A methionine projects from a helix of the target, a VRR-NUC domain-containing protein from a marine sediment metagenome, and the antibody Fv studied here surrounds it with nonpolar side chains. All structures and binding outcomes that follow are computed estimates, and none has been measured.

Target: MREADFQRQVVDLAKMLGWKVAWTWNSIHSPAGFPDLVLCRGHRLVHAELKMEKGKVTEPQAEWLMALASLPGEVYVWRPSCWKQIERVLSPYRNGGE

Starting Fv: VH: QVQLVQSGAEVKKPGSSVKVSCKASGGTSSSYTISWVRQAPGQGLEWMGWIISRLGTANYAQKFQGRVIITADESSNTAYMELNSLKSEDTAVYYCAKFKIDVGPGPASSLNIYFDIWGQGTMVTVSS VL: DIVLTQTPLSLPVSLGDQASISCRSSQSLLFEDGSNALHWYLQKPGQSPKLLIYKASDRFSGVPDRFSGSGSGTDFTLKISRVEAEDLGVYFCSQSFDILPITFGAGTKLELK

The predicted pose of the binder on its target:
Amino acid sequence: MREADFQRQVVDLAKMLGWKVAWTWNSIHSPAGFPDLVLCRGHRLVHAELKMEKGKVTEPQAEWLMALASLPGEVYVWRPSCWKQIERVLSPYRNGGE
Amino acid sequence: QVQLVQSGAEVKKPGSSVKVSCKASGGTSSSYTISWVRQAPGQGLEWMGWIISRLGTANYAQKFQGRVIITADESSNTAYMELNSLKSEDTAVYYCAKFKIDVGPGPASSLNIYFDIWGQGTMVTVSS
Amino acid sequence: DIVLTQTPLSLPVSLGDQASISCRSSQSLLFEDGSNALHWYLQKPGQSPKLLIYKASDRFSGVPDRFSGSGSGTDFTLKISRVEAEDLGVYFCSQSFDILPITFGAGTKLELK
């Protein structure tokens, strides 16, 4: 499975669950390391870096993840093996959350 | 192989400011991640803030918000920490330290931050 | 802020002794991926701190295997199987579970009897 296929699956799920998703405009002129996806729904803002199972987080990506993690909102690194977490996070009935 | 060399000791009066430099050398990265940590005489370590030079983003501990400014000059590989409105309780050794951003395997946004390289320290003495 | 409580604050030893230093956190430092955001530093007399152990149990490059870290959640231990003169100094634990602010324990001074 290619990263583009994984991204499509995540984007399709997010849209199905009512999220607005951005990726194309930002990636063309985005600074090195900016997360692949920005997702918003209601009062929630999520940044997600997508990786294939053996993909490494680069130094610029780690820097962006830390910077975003110090702000309001949620930050994730998602791999195909994270699918249960992805479903839980994107669900309108988030487990353990309000 | 990264080394951090700090500017020399300073003696300051209350109400003044100090600016400590931290020059990085020997690395292969075009960016560096620097934290500032101080240690009052006979006391423990107190984190002040950090900067990511690639992003130009600095964050500060609430205790220092409004008094500290952390900056970086990419052309000289130098980070700076400026502390304003100095008081006698600001007398300390000020360290710069490079931090690692350790992103764990698997799901979630687990970030482990630890200081793998430290400068030699800069003594700042605030007295009248 | 996350509070780290180190015990003991002073640990007198003879060379060759085992040493054990405790760090207790006011809240769990365990991430969902199983890592613990707890790290150990040694500050030798007159020197800057140096990283010894990261993520509770991983030895940093060049750190002798007589140093070992253990624990999870709120309770962590640093052990030295056979103390050498170069091991004397102040040991600090640090947490990065909450990075605003990153916090340190008060330190444990390892010193000769």
């Amino acid at each position: 499975m290619r990263e583009a296929d994984f991204q499509r699956q995540v984007v399709d799920l997010a849209k199905m669950l009512g999220w607005k998703v951005a990726w194309t405009w930002n990636s063309i002129h985005s600074p090195a390391g900016f997360p692949d996806l920005v997702l918003c729904r209601g009062h929630r803002l999520v940044h997600a870096e997508l990786k294939m199972e053996k993909g490494k987080v680069t130094e610029p990506q780690a820097e962006w993840l830390m910077a975003l993690a110090s702000l309001p909102g949620e930050v994730y690194v998602w791999r195909p093996s994270c699918w249960k977490q992805i479903e839980r996070v994107l669900s309108p009935y988030r487990n353990g959350g309000e | 192989q990264v080394q951090l060399v700090q500017s020399g000791a300073e003696v300051k009066k209350p109400g003044s400011s100090v600016k400590v430099s931290c020059k990085a050398s020997g690395g292969t990265s075009s960016s560096y991640t620097i934290s500032w940590v101080r240690q009052a005489p006979g006391q423990g370590l107190e984190w002040m803030g950090w900067i990511i030079s690639r992003l130009g983003t600095a964050n500060y501990a609430q205790k220092f918000q409004g008094r500290v400014i952390i900056t970086a000059d990419e052309s000289s590989n130098t980070a700076y920490m400026e502390l304003n409105s100095l008081k006698s309780e600001d007398t300390a050794v000020y360290y710069c330290a490079k931090f690692k951003i350790d992103v764990g395997p698997g799901p979630a946004s687990s970030l482990n931050i630890y200081f793998d390289i430290w400068g030699q320290g800069t003594m700042v003495t605030v007295s009248s | 802020d996350i509070v780290l409580t180190q015990t003991p604050l002073s640990l007198p030893v003879s060379l060759g002794d085992q040493a054990s230093i405790s760090c207790r956190s006011s809240q769990s430092l365990l991430f969902e991926d199983g890592s613990n955001a707890l790290h150990w530093y040694l500050q030798k007399p007159g020197q800057s701190p140096k990283l010894l152990i990261y993520k509770a149990s991983d030895r940093f490059s060049g750190v002798p295997d007589r140093f070992s870290g253990s624990g999870s959640g709120t309770d962590f231990t640093l052990k030295i199987s056979r103390v050498e003169a170069e091991d004397l100094g102040v040991y600090f634990c640090s947490q990065s579970f909450d990075i605003l602010p990153i916090t340190f324990g008060a330190g444990t001074k390892l010193e000769l009897k």

Numbering runs sequentially along each chain and follows no antibody scheme. Antibody residues are labelled heavy-chain or light-chain, and unlabelled residues belong to the target.

The methionine is Met66. Around it lie heavy-chain Trp50, Phe99, Ile101, Leu111 and Ile113 and light-chain Ile99. Heavy-chain Arg54 forms salt bridges with nearby Glu59 and Glu63, while CDR-H3 reaches toward the strand running from Glu74 to Val77. Each candidate is built on and compared with the reference, the best design up to that point.

## Candidate 1

With heavy-chain L55T+G106V+I113L, binding drops sharply in the model. Heavy-chain Leu55 in CDR-H2 rests against Glu63 and Trp64, whereas the shorter threonine reaches only Trp64. In CDR-H3, valine loses the glycine's faint contact with Val77, Arg79 and Cys82, and leucine still meets Met66. New CDR-H2 contacts with Met66 and Ala67 do not compensate, and no single mutation can be blamed.

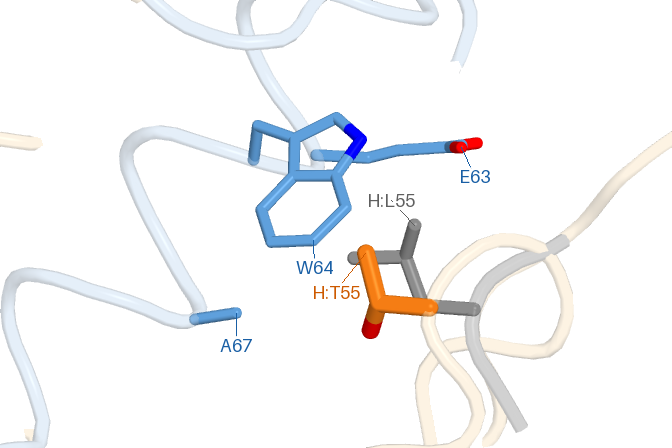
Heavy-chain L55T beside Glu63, Trp64 and Ala67, with the old side chain gray, the new one orange and target residues blue. Dashes in these pictures mark polar contacts in a single prediction; a bond that most other predictions lack is treated as absent in the text.

## Candidate 2

The heavy-chain P107R variant is predicted to associate about as readily as the reference. The CDR-H3 proline touches Cys82, while arginine lies along Tyr76 and Gln85. Its positive charge also approaches Arg88, so repulsion may cancel what the new packing offers. The reference stands.

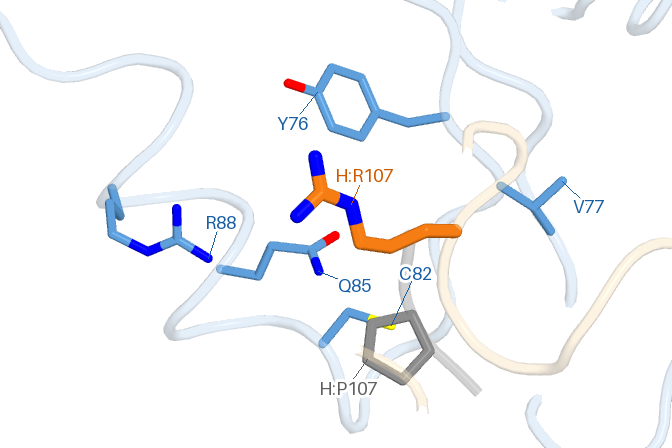
Heavy-chain P107R with Tyr76, Cys82, Gln85 and Arg88.

## Candidate 3

Heavy-chain R54Y+P107V with light-chain E32D appears to impair predicted binding severely. Tyrosine gives up the arginine's salt bridges to Glu59 and Glu63 for a hydrogen bond to the Ala32 backbone. Valine meets Tyr76 instead of Cys82. In CDR-L1, the shorter aspartate loses the glutamate's hydrogen bond to Gln85 and salt bridge to Arg88. Lost charge pairing is a plausible cause, though its share is unknown.

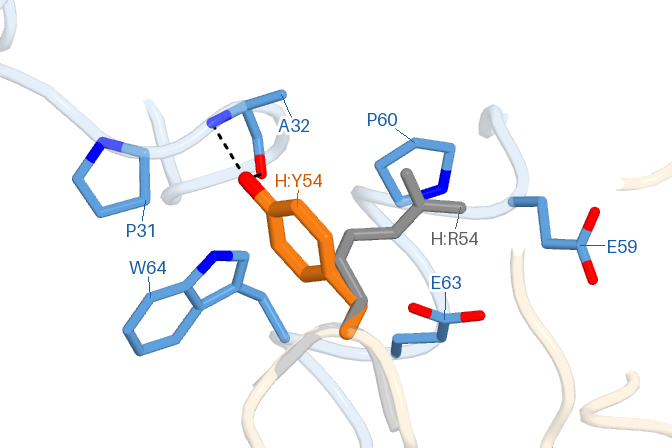
Heavy-chain R54Y with Ala32, Glu59, Pro60 and Glu63.

## Candidate 4

Modelling heavy-chain F99Y with light-chain I99Q suggests poorer binding. Tyrosine keeps the phenylalanine's contact with Met66, but the glutamine in CDR-L3 only grazes the methionine that isoleucine covered. Both mutations bring polar groups to a greasy patch, where shedding water probably goes unrewarded.

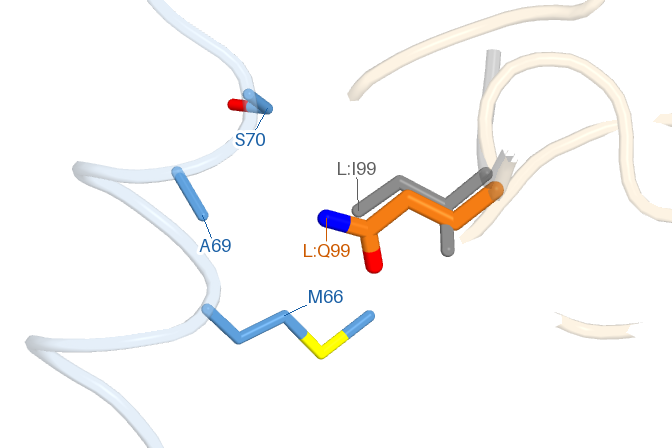
Light-chain I99Q with Met66, Ala69 and Ser70.

## Candidate 5

With heavy-chain L55H, computed binding holds roughly steady. Histidine covers Glu63 and Trp64 as leucine did and adds a hydrogen bond to Trp64, while heavy-chain Arg54 loses its packing against Glu63. The position seems to accept a polar ring of similar reach, but the mutation is not retained.

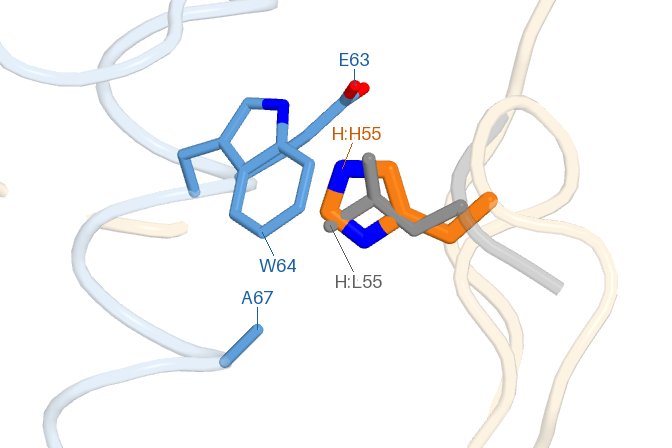
Heavy-chain L55H with Glu63, Trp64 and Ala67.

## Candidate 6

The heavy-chain I101L variant is expected to associate less readily than the reference. Both isomers touch Ala62, Glu63 and Met66 from CDR-H3. With leucine, however, heavy-chain Arg54 and Leu55 no longer nestle against Glu63, although contacts appear at Ala67, Val75 and Val77. Moving a branch along the side chain may be enough to unsettle the fit around the helix.

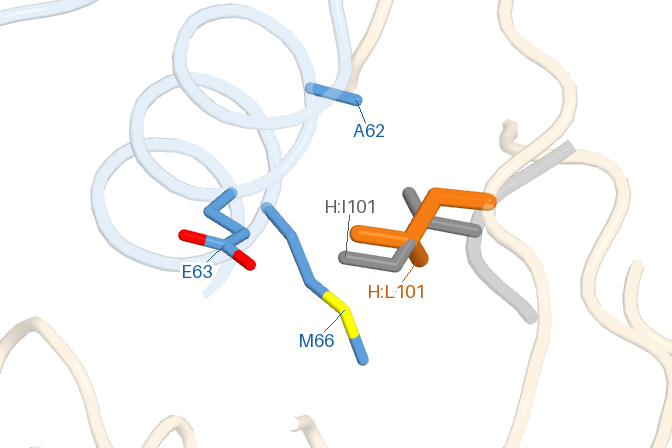
Heavy-chain I101L with Ala62, Glu63 and Met66.

## Candidate 7

Heavy-chain S31T appears to have little effect on predicted binding. The CDR-H1 serine donates a hydrogen bond to Glu63, which threonine merely brushes. That bond therefore seems to contribute little, and serine stays.

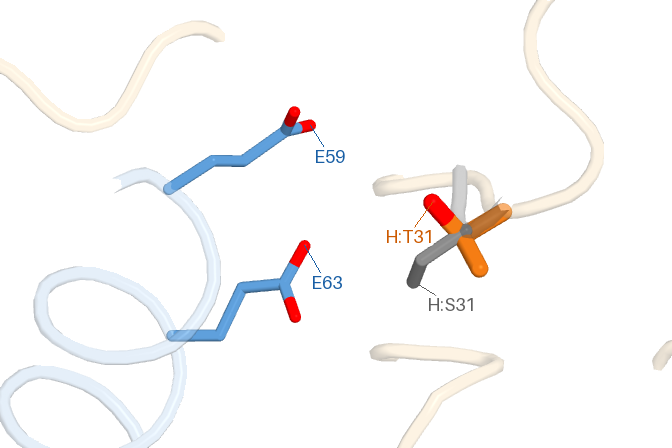
Heavy-chain S31T with Glu59 and Glu63.

## Candidate 8

Calculation for heavy-chain R54F+L55I+S109V suggests weaker binding. Phenylalanine cannot replace the arginine's salt bridges and hardly meets the target, while isoleucine keeps Trp64 but loses Glu63. In CDR-H3, valine settles against Val75 and Tyr76, which serine only skimmed, and the heavy-chain Pro105 backbone gains a hydrogen bond to Arg79. The losses at the acidic end of the helix probably outweigh these additions.

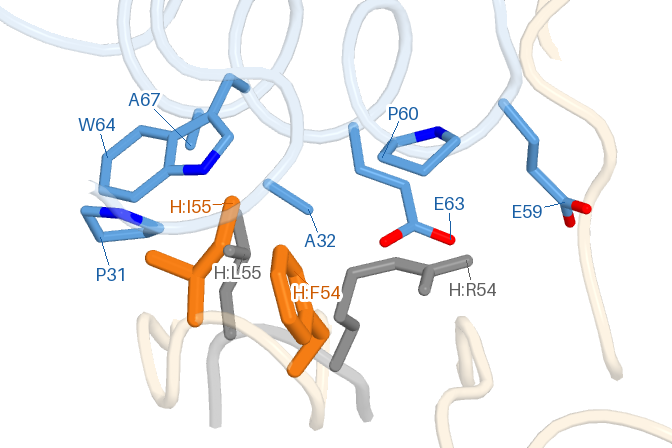
Heavy-chain R54F+L55I with Glu59, Pro60, Glu63 and Trp64.

## Candidate 9

With heavy-chain S31N+L55S+S109T, binding falls in the model. Asparagine loses the serine's hydrogen bond to Glu63, and the small serine replacing leucine leaves both Glu63 and Trp64. Threonine gains contact with Tyr76. Since candidate 7 tolerates losing that hydrogen bond, the missing leucine is the likelier cause.

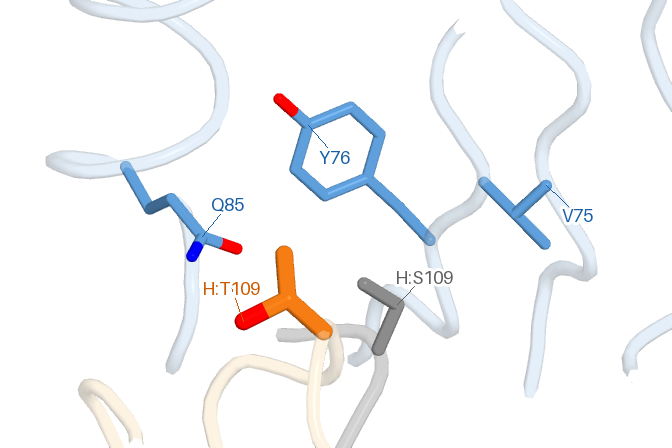
Heavy-chain S109T with Val75, Tyr76 and Gln85.

## Candidate 10

The heavy-chain I101S variant is predicted to associate far less readily than the reference. Isoleucine spans Ala62, Glu63 and Met66, whereas serine scarcely reaches Ala62, and heavy-chain Val103 loses Ala62 as well. Together with candidate 6, this suggests that the position needs both nonpolar bulk and a particular shape.

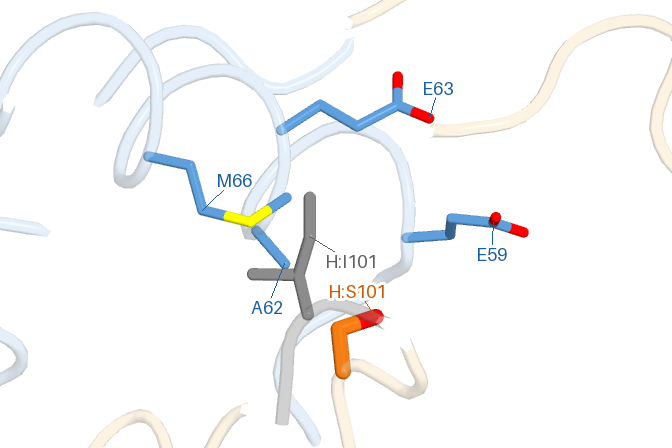
Heavy-chain I101S with Ala62, Glu63 and Met66.

## Candidate 11

Heavy-chain S109V with light-chain E32S+I99F appears to improve predicted binding. Valine again engages Val75 and Tyr76. Phenylalanine extends the isoleucine's contact with Met66 to Ala69 and Ser70, while serine abandons the glutamate's links to Gln85 and Arg88. Backbone hydrogen bonds form from heavy-chain Pro105 to Arg79 and from heavy-chain Pro107 to Val77.

Broader nonpolar contact and backbone bonding plausibly outweigh the lost salt bridge, although the credit cannot be divided. All three mutations enter the reference.

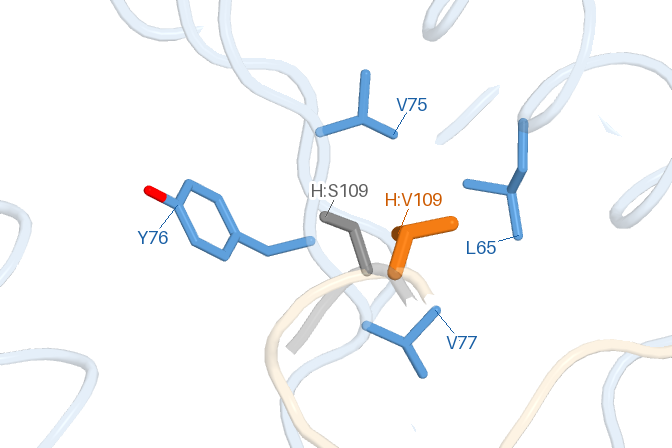
Heavy-chain S109V with Leu65, Val75, Tyr76 and Val77.

## Candidate 12

Modelling heavy-chain P107G suggests better binding. Glycine surrenders the proline's contacts with Cys82 and Gln85 but keeps the backbone bond to Val77. Heavy-chain Val109 now pairs its backbone with Val75 and trades contact with Tyr76 for Leu65, while heavy-chain Ala108 takes up Tyr76. Freed from the proline ring, the loop can apparently lie along the target strand much as in a β-sheet. This candidate becomes the reference.

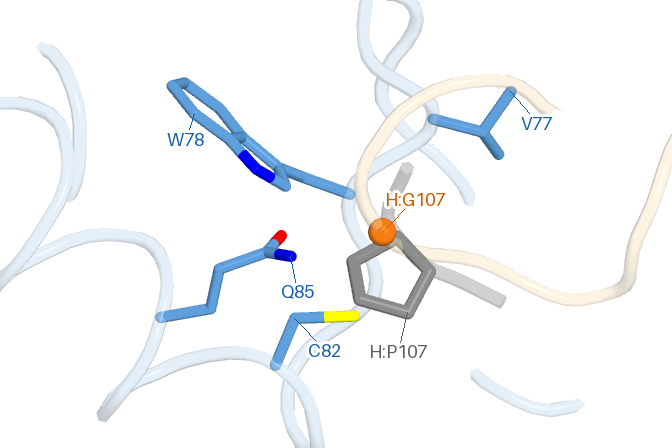
Heavy-chain P107G with Val77, Trp78, Cys82 and Gln85.

## Candidate 13

With heavy-chain S31K+G107Y+I113E, computed binding drops steeply. Lysine makes no lasting contact where serine lightly touched Glu63. Tyrosine meets Cys82 and Gln85, but the backbone bonds to Val77 and Val75 both disappear. Glutamate still touches Met66, placing a charge where isoleucine offered hydrocarbon. Either the unpaired loop or that charge could account for much of the decline.

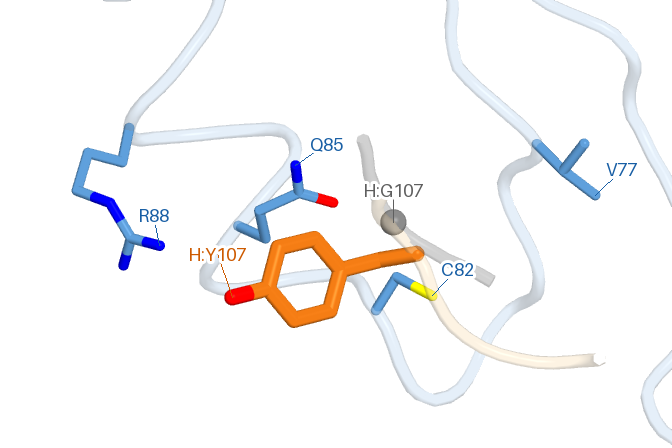
Heavy-chain G107Y with Val77, Cys82, Gln85 and Arg88.

## Candidate 14

The heavy-chain G106A+A108R variant is expected to associate more readily than the reference. Alanine stays at the fringe of Val77, Arg79 and Cys82, as glycine did, and arginine keeps its predecessor's contact with Tyr76. Heavy-chain Val109 also regains Tyr76. These small differences do not fully explain the gain, though alanine might steady the loop and arginine can lie well along an aromatic ring. Both mutations are carried forward.

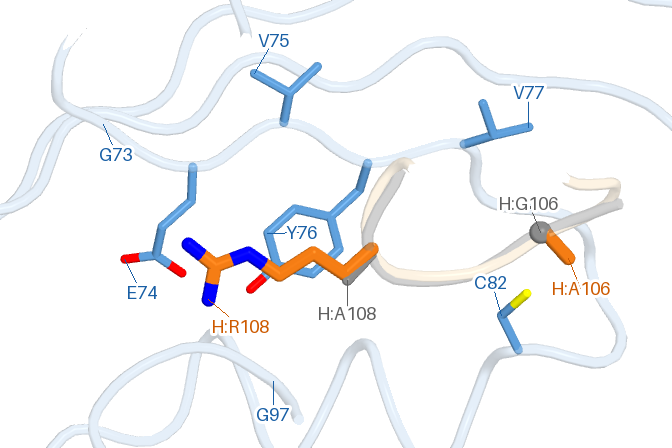
Heavy-chain G106A+A108R with Glu74, Val75, Tyr76, Val77 and Cys82.

## Candidate 15

Heavy-chain G107L appears to impair predicted binding greatly. Leucine reaches Gln85 but loses the glycine's backbone bond to Val77. Heavy-chain Pro105 also releases Arg79, and heavy-chain Val109 leaves Tyr76. The starting loop tolerated arginine here, but once the loop is paired with the strand, a bulky side chain seems to disturb its seating.

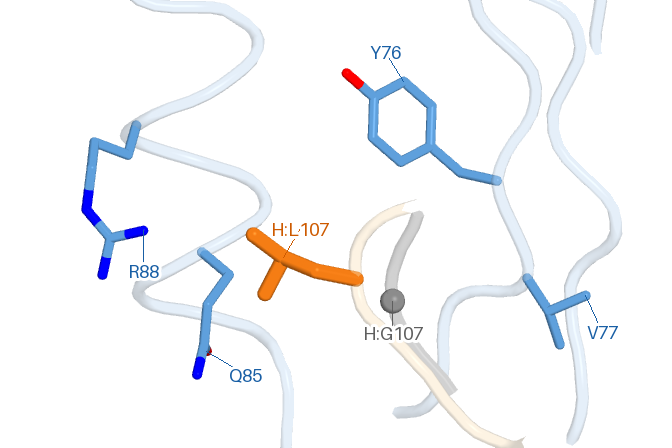
Heavy-chain G107L with Tyr76, Val77, Gln85 and Arg88.

## Candidate 16

Calculation for heavy-chain S29L+V103L+V109A suggests much poorer binding. Leucine in CDR-H1 removes the serine's hydrogen bond to Glu59. The leucine replacing heavy-chain Val103 keeps Val57 but exchanges Ala62 and Leu65 for Val77. Alanine preserves the backbone bond to Val75 yet falls short of Leu65 and Tyr76. Both valines thus give up Leu65, which may loosen the packing between helix and strand, though no mutation is isolated.

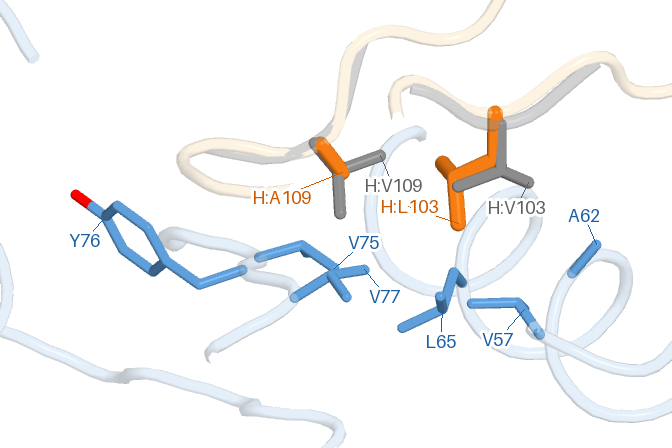
Heavy-chain V103L+V109A with Val57, Ala62, Leu65, Val75 and Tyr76.

## Candidate 17

With heavy-chain G107F+L111H and light-chain S32K, modelled binding falls sharply. Phenylalanine touches Cys82 and Gln85 at the expense of the Val77 backbone bond, and histidine loses the leucine's contact with Met66. Lysine, like the serine it replaces, has no stable partner on the target. Disruption at the strand and at the methionine may both contribute.

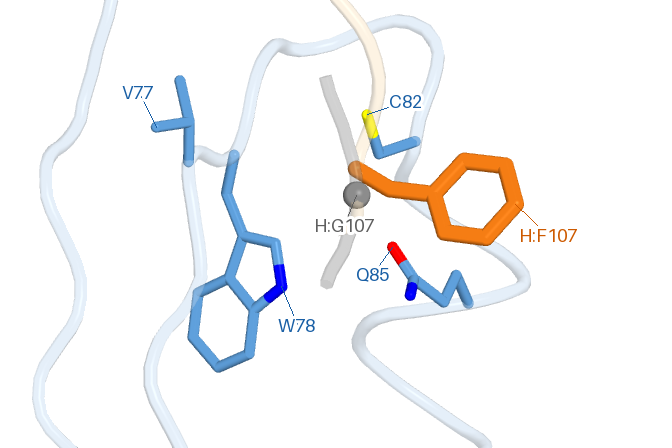
Heavy-chain G107F with Val77, Trp78, Cys82 and Gln85.

## Candidate 18

The heavy-chain S31D+G107L variant is predicted to associate far less readily than the reference. Aspartate loses the serine's hydrogen bond to Glu63 and brings negative charge toward an acidic patch. This time leucine keeps the Val77 backbone bond and touches Tyr76, Trp78, Cys82 and Gln85. Yet, as in candidate 15, heavy-chain Pro105 loses Arg79 and heavy-chain Val109 loses Tyr76. The leucine's cost therefore seems to involve the wider loop, beyond any one hydrogen bond.

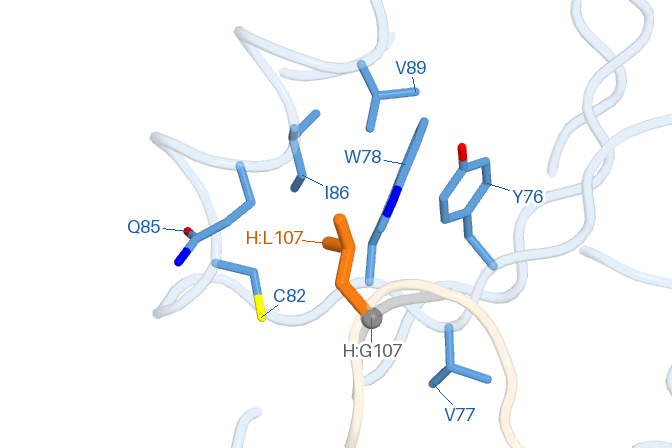
Heavy-chain G107L with Tyr76, Val77, Trp78, Cys82 and Gln85.

## What the target asks of a binder

The best design is candidate 14, which carries heavy-chain G106A+P107G+A108R+S109V and light-chain E32S+I99F. Its interface is modelled with confidence, and it is predicted to bind far better than the starting Fv.

Final Fv: VH: QVQLVQSGAEVKKPGSSVKVSCKASGGTSSSYTISWVRQAPGQGLEWMGWIISRLGTANYAQKFQGRVIITADESSNTAYMELNSLKSEDTAVYYCAKFKIDVGPAGRVSLNIYFDIWGQGTMVTVSS VL: DIVLTQTPLSLPVSLGDQASISCRSSQSLLFSDGSNALHWYLQKPGQSPKLLIYKASDRFSGVPDRFSGSGSGTDFTLKISRVEAEDLGVYFCSQSFDFLPITFGAGTKLELK

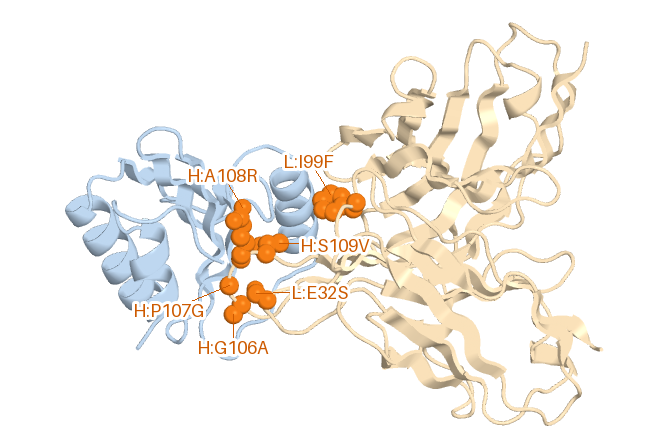
The whole final complex, with the target pale blue, the antibody pale orange and side chains that differ from the start as orange spheres.

The predictions favor a nonpolar enclosure for Met66, built from heavy-chain Trp50, Phe99, Ile101, Leu111 and Ile113 and light-chain Phe99. The evidence is clearest for heavy-chain Ile101, where even leucine is a poorer substitute.

Along the strand, they favor a CDR-H3 backbone paired with Val75 and Val77. Glycine suits heavy-chain position 107, with Ala106 and Arg108 of the same chain favored as a pair. Compact valines at heavy-chain positions 103 and 109 cover Leu65 and its neighbors.

At the acidic end of the helix, the preferred designs keep the positive charge of heavy-chain Arg54 against Glu63, with leucine or histidine at heavy-chain position 55 spanning Glu63 and Trp64. The hydrogen bond from heavy-chain Ser31 and the salt bridge to Arg88 both look dispensable.

The predictions argue against bulk at heavy-chain position 107 in the paired loop and against shrinking heavy-chain Ile101. More tentatively, because those mutations come in combinations, they also discourage polar or charged groups around Met66 and aromatic replacements for heavy-chain Arg54.